# Designing a minibinder for a bacterial pRiA4b Orf3-like protein

The target is a bacterial plasmid pRiA4b Orf3-like domain-containing protein, possibly just one domain of it.

Target sequence: MDNSDAGTRGGQDSVLEVRVTLVDSVPEIWRRFELRGSLTLNQVHQVLQTAFGWEDAHLHRFVTSDPFAPLRPVDGEFPEVPQWLPGQQCEEPGDRSEEDCSLDQLLALGSGKAFYEYDFGDSWLHRLELVSRRPADDESPPARLIDGARRGPLEDSGGFPGYEEIMDALADVSHPDHAEHSAWVADMTGSDAPFDPAFLDVPAVNRTLVEQFRRTQAERKRRK

Starting binder: MSESEELIKRQEELMGKRPVPAQLQRNFDVIKAFLQDLKKSDRRFEKGERFIEVLEENVEILEE

All structures and outcomes here are computed predictions; none comes from an experiment.

## The binder's helices around target Phe78 and Phe68

Binder Leu62, in helix 3, only grazes target Phe78. What does Leu62→Val do?

Result: Computed binding goes down, and the starting design remains the incumbent. The variant has no reliable pose. Valine may be too short or less comfortable in a helix, but so faint a contact explains little.

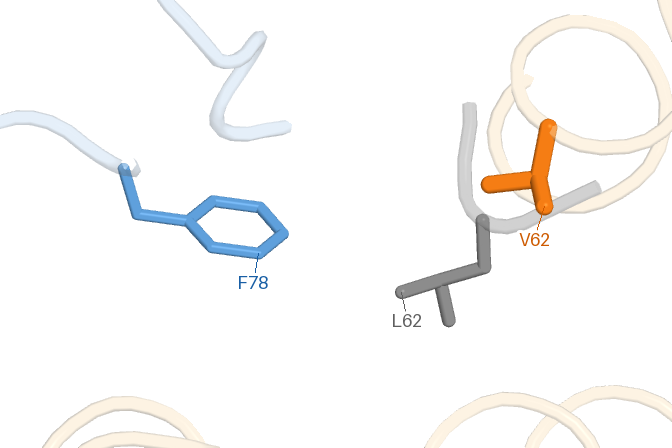
Leu62→Val near target Phe78, overlaid on the earlier pose, with the old side chain gray, the new one orange and the target blue. The close-ups each come from a single predicted structure, whose polar contacts are dashed; some don't hold up in repeat predictions, and the text doesn't count them.

Binder Phe51, also in helix 3, rests against target Phe68. How does Phe51→Val fare?

Result: Computed binding falls steeply, and the variant cannot be placed with confidence. Valine probably cannot reach the exposed target ring as phenylalanine does.

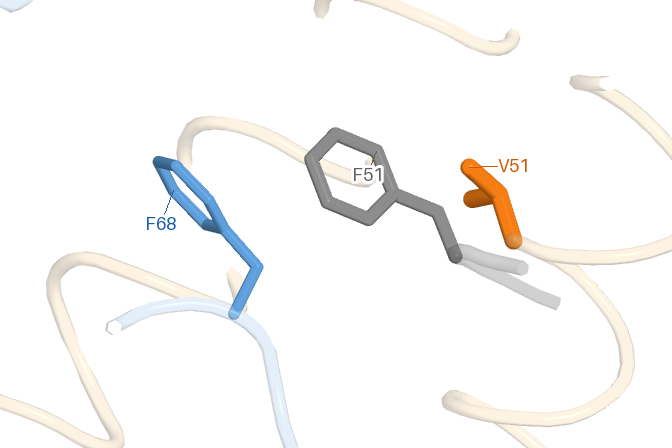
Phe51→Val beside target Phe68.

Binder Val30 meets the same target Phe68 from helix 2. What follows from Val30→Phe?

Result: Computed binding goes up, making this the incumbent. Phe30 keeps the contact and reaches target Ser123, although binder Lys47 loses its hydrogen bond to that serine's backbone. The larger ring plausibly fills space that valine leaves open.

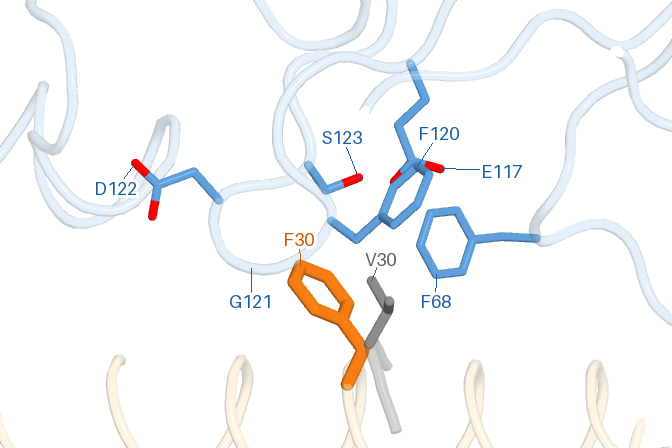
Val30→Phe among target residues including Phe68, Asp122 and Ser123.

Binder Pro19, in a loop, brushes target Phe78, while Asn27 in helix 2 touches target Phe68 and hydrogen-bonds to the backbone of target Pro67. What about Pro19→Leu + Asn27→Ser?

Result: There is a large drop in computed binding, with no dependable pose. Serine may be too short for the hydrogen bond, or losing proline may loosen the loop; the effects cannot be separated.

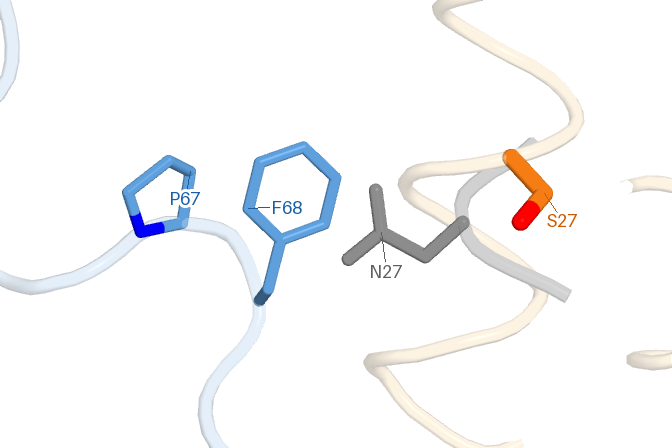
Asn27→Ser beside target Pro67 and Phe68.

In the incumbent, Gln23 of helix 2 also hydrogen-bonds to the backbone of target Pro67. Which way does Gln23→Trp go?

Result: Computed binding goes far down, and no convincing complex emerges. The site may need glutamine's slender, flexible side chain and amide tip.

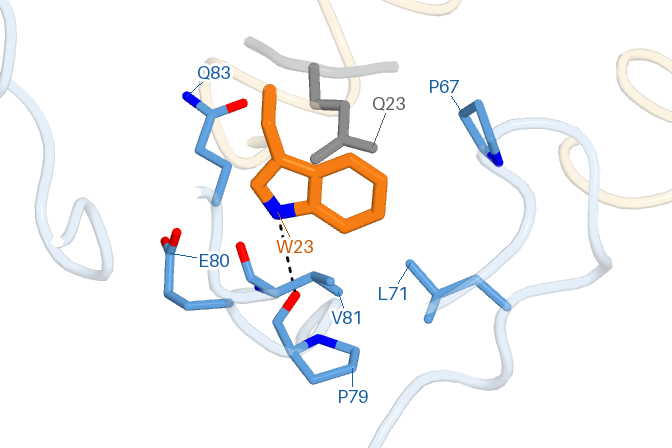
Gln23→Trp among target residues including Pro67, Leu71 and Val81.

Return to binder Asn27, at target Pro67 and Phe68, and binder Leu62, at the edge of target Phe78. What does Asn27→Tyr + Leu62→Tyr bring?

Result: Computed binding drops sharply, leaving the pose uncertain. Both variants that replace Asn27 fare badly, which suggests its amide matters, but each carries a second edit.

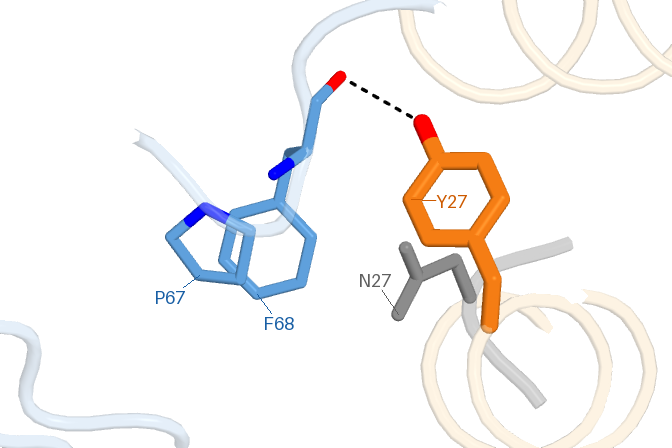
Asn27→Tyr beside target Pro67 and Phe68.

Binder Ile31, in helix 2, has no consistent target contact. What happens with Ile31→Val?

Result: Computed binding goes down, even though Val31 grazes target Phe68 and binder Arg44 gains contact with target Pro161 and Glu164. The contacts do not explain this; perhaps the missing carbon loosens the binder's own packing.

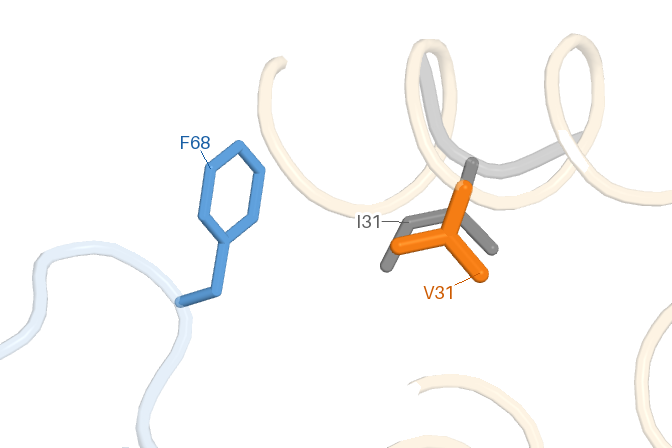
Ile31→Val near target Phe68.

In helix 3, binder Phe51 leans on target Phe68, while binder Glu57 touches target Pro70 and forms a salt bridge with target Arg72. How does Phe51→Ile + Glu57→Asp compare?

Result: Computed binding is much lower, so the Phe30 design remains the incumbent. Ile51 loses steady contact, and Asp57 keeps Pro70 but gives up the salt bridge. New contacts elsewhere, including binder Val54 on target Phe68, do not compensate. Lost reach is a likely cause, at either position or both.

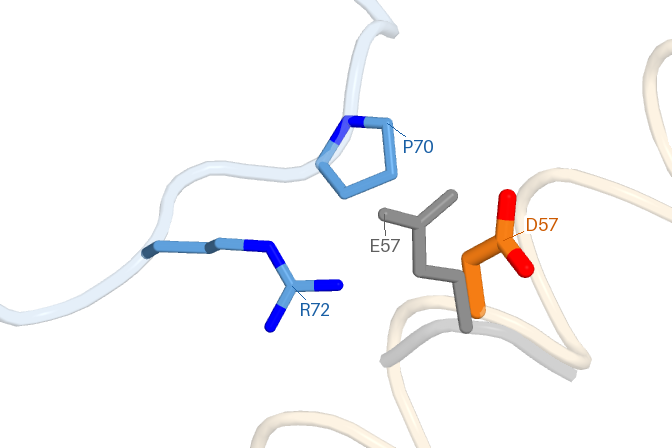
Glu57→Asp beside target Pro70 and Arg72.

## The binder's loops and the surface around target Pro70

Binder Glu46, in the loop between helices 2 and 3, makes no lasting target contact. What does Glu46→Tyr change?

Result: Computed binding holds about level, and the incumbent stays. Tyr46 hydrogen-bonds to target Asp24 and lies against it and target Pro161, while binder Ile31 meets target Phe68. Added contacts evidently need not improve a prediction.

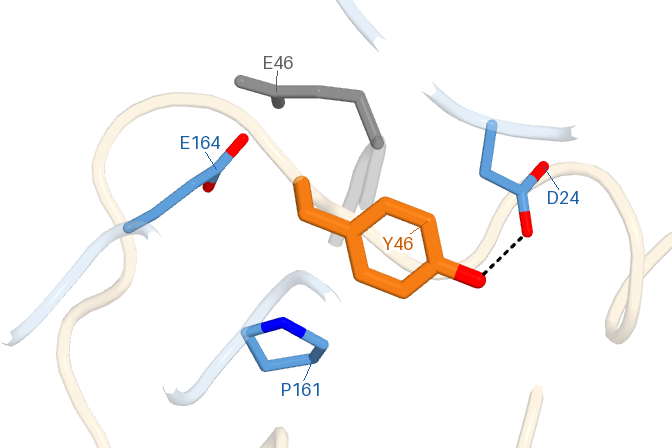
Glu46→Tyr near target Asp24, Pro161 and Glu164, with the old binder overlaid on the new pose.

Binder Asn58, in helix 3, lightly touches target Pro70 and Leu71. Where does Asn58→Leu lead?

Result: Computed binding goes down heavily, with no trustworthy pose. Those light contacts do not account for the loss, though the amide may have a structural role that leucine cannot fill.

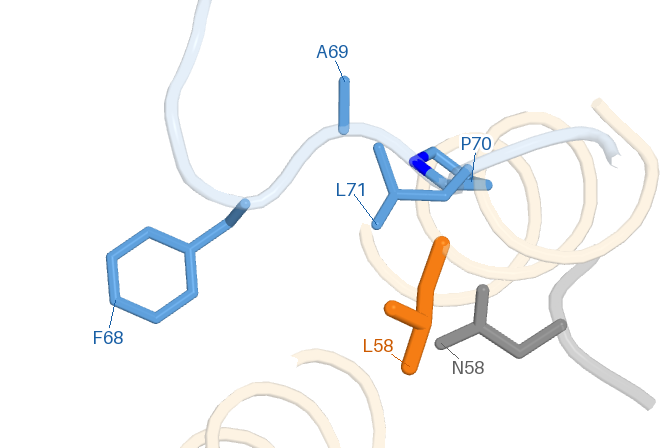
Asn58→Leu near target Phe68, Ala69, Pro70 and Leu71, overlaid on the earlier pose.

Binder Pro21, in the loop before helix 2, sits against target Leu71 and Phe78, while binder Glu46 has no steady partner. What comes of Pro21→Asn + Glu46→Tyr?

Result: Computed binding rises, and both edits join the incumbent. Asn21 stays against target Phe78 and hydrogen-bonds to the target backbone at Phe78 and Pro79. Tyr46 repeats its earlier contacts, binder Val20 reaches Phe78, and binder Arg44 pairs with target Asp168. Since Tyr46 alone changes little, the gain probably needs Asn21, with or without help from the tyrosine. Unlike proline, asparagine can donate hydrogen bonds to a loop's exposed carbonyls.

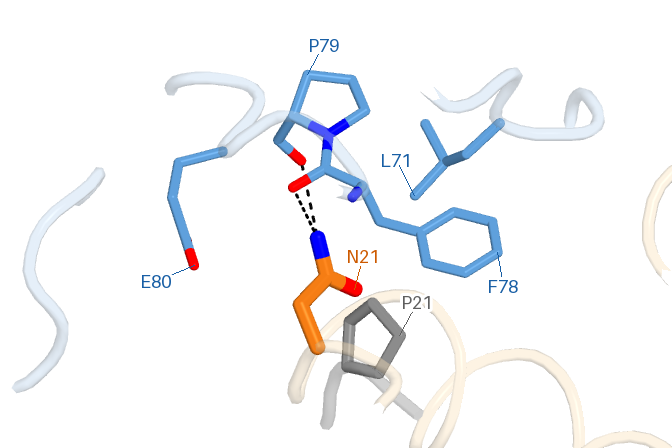
Pro21→Asn beside target Leu71, Phe78, Pro79 and Glu80.

Binder Gln23 now lies against target Leu71 and Val81. What is the effect of Gln23→Leu?

Result: Computed binding plunges, and the variant finds no clear pose. Leucine and tryptophan both fare badly here, suggesting that the amide matters despite its hydrophobic neighbors.

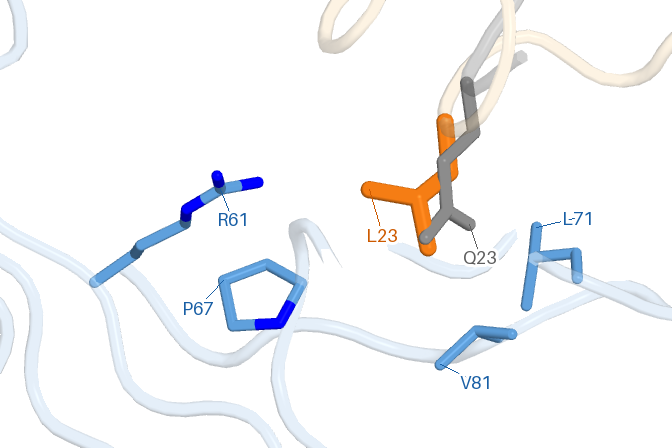
Gln23→Leu among target Arg61, Pro67, Leu71 and Val81.

Binder Arg44 forms its salt bridge from a loop to Asp168 on a target helix. How does Arg44→Gln turn out?

Result: Computed binding declines. Gln44 holds no steady target contact, so the lost charge pair is the likely reason.

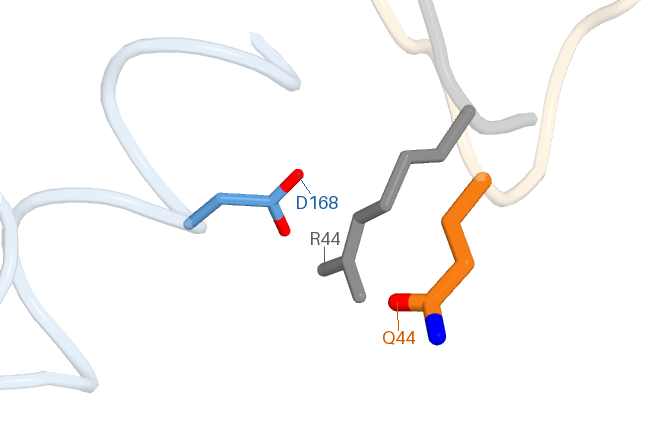
Arg44→Gln near target Asp168.

Binder Asn58 now rests on target Pro70. What about Asn58→Ser?

Result: Down goes computed binding, by a wide margin, and the pose is unresolved. Neither hydrophobic leucine nor small, polar serine substitutes, so both asparagine's size and its polarity may matter.

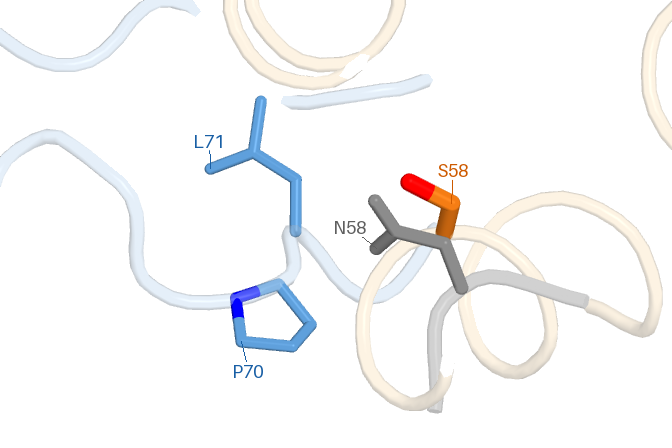
Asn58→Ser beside target Pro70 and Leu71, overlaid on the earlier pose.

## The ends of the binder's helices

Early in helix 3, binder Arg50 touches target Val23 and forms salt bridges with target Asp24 and Asp66. At the far end, binder Leu62 now sits against target Phe78. What does Arg50→Trp + Leu62→Phe do?

Result: The variant loses a great deal of computed binding and has no reliable pose. Removing a positive charge beside two aspartates is a plausible cause, but Phe62 may contribute, since every variant replacing Leu62 goes down.

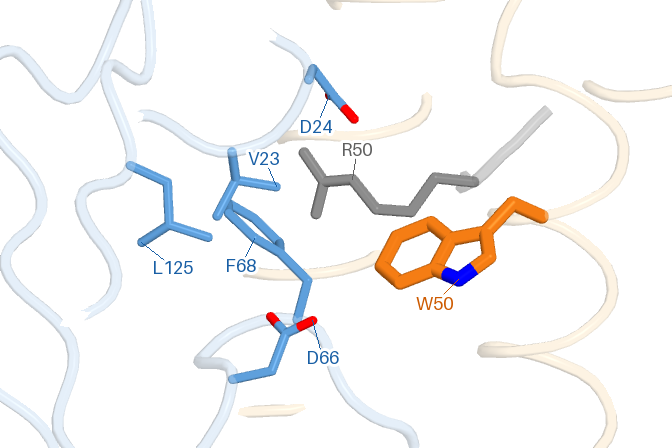
Arg50→Trp near target residues including Val23, Asp24 and Asp66, overlaid on the earlier pose.

At the start of helix 2, binder Ala22 has no regular partner, while binder Gln23 touches target Leu71 and Val81. How does Ala22→Val + Gln23→Leu fare?

Result: Computed binding falls far below the incumbent's, without a credible pose. Leu23 alone produces a large drop, so this says little about Val22.

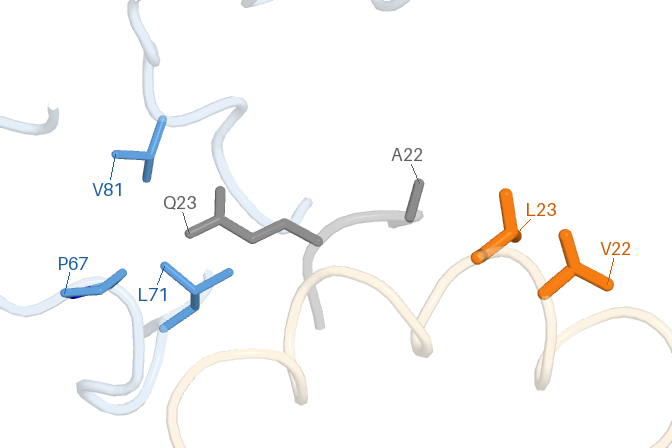
Ala22→Val + Gln23→Leu near target Pro67, Leu71 and Val81, overlaid on the earlier pose.

Binder Glu3, in helix 1, has no consistent contact with the target. What follows from Glu3→Lys?

Result: Computed binding goes up, and the variant becomes the incumbent. Lys3 has no steady contact either. Elsewhere, binder Phe30, Phe34 and Asp37 gain target Asp122, Phe160 and Pro161, respectively, while binder Gln23 loses target Val81, and binder Arg43 and Tyr46 lose Pro161. The charge reversal might suit the acidic target, but no direct contact explains the gain.

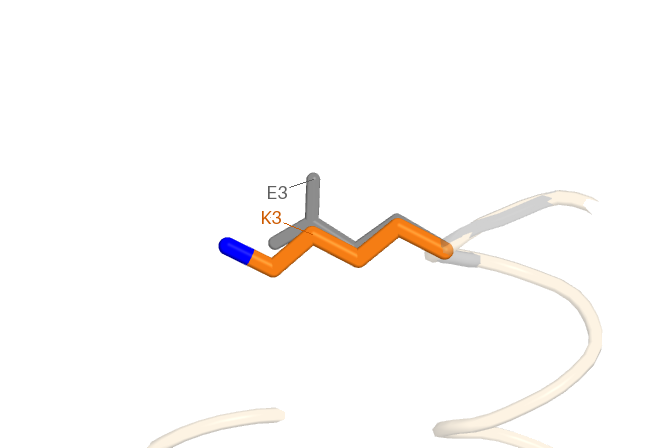
Glu3→Lys, with the old binder overlaid on the new pose and no target residue near enough to draw.

## The whole interface

The best design carries Glu3→Lys + Pro21→Asn + Val30→Phe + Glu46→Tyr. Its computed binding is far above the starting design's, and its interface is predicted with confidence.

Final binder: MSKSEELIKRQEELMGKRPVNAQLQRNFDFIKAFLQDLKKSDRRFYKGERFIEVLEENVEILEE

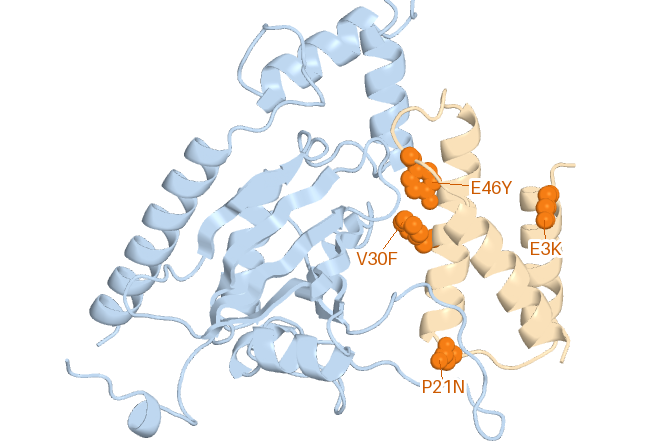
The final complex, with the target pale blue, the binder pale orange and the side chains that differ from the start as orange spheres.

What, then, does this target want? The predictions favor aromatic rings at binder positions 30 and 51, around target Phe68. They favor amides at binder positions 21, 23 and 27, which hydrogen-bond to the target's loop backbone at Pro79 and Pro67, and asparagine at 58, against target Pro70. Positive charge appears useful at binder position 44, facing target Asp168, and at 50, facing target Asp24 and Asp66. The evidence for positions 27 and 50 comes only from paired edits.

The predictions also prefer binder Ile31 and Leu62 to valine, and Lys3 to glutamate. Binder Phe34 and Phe45 cover the target helix from Phe160 to Met167 in the model, though neither is tested by an edit. The changes to avoid are shrinking the hydrophobic side chains around target Phe68, removing the charged partners of the target's aspartates, and trading interface amides for hydrophobic side chains, even where the neighboring surface looks greasy.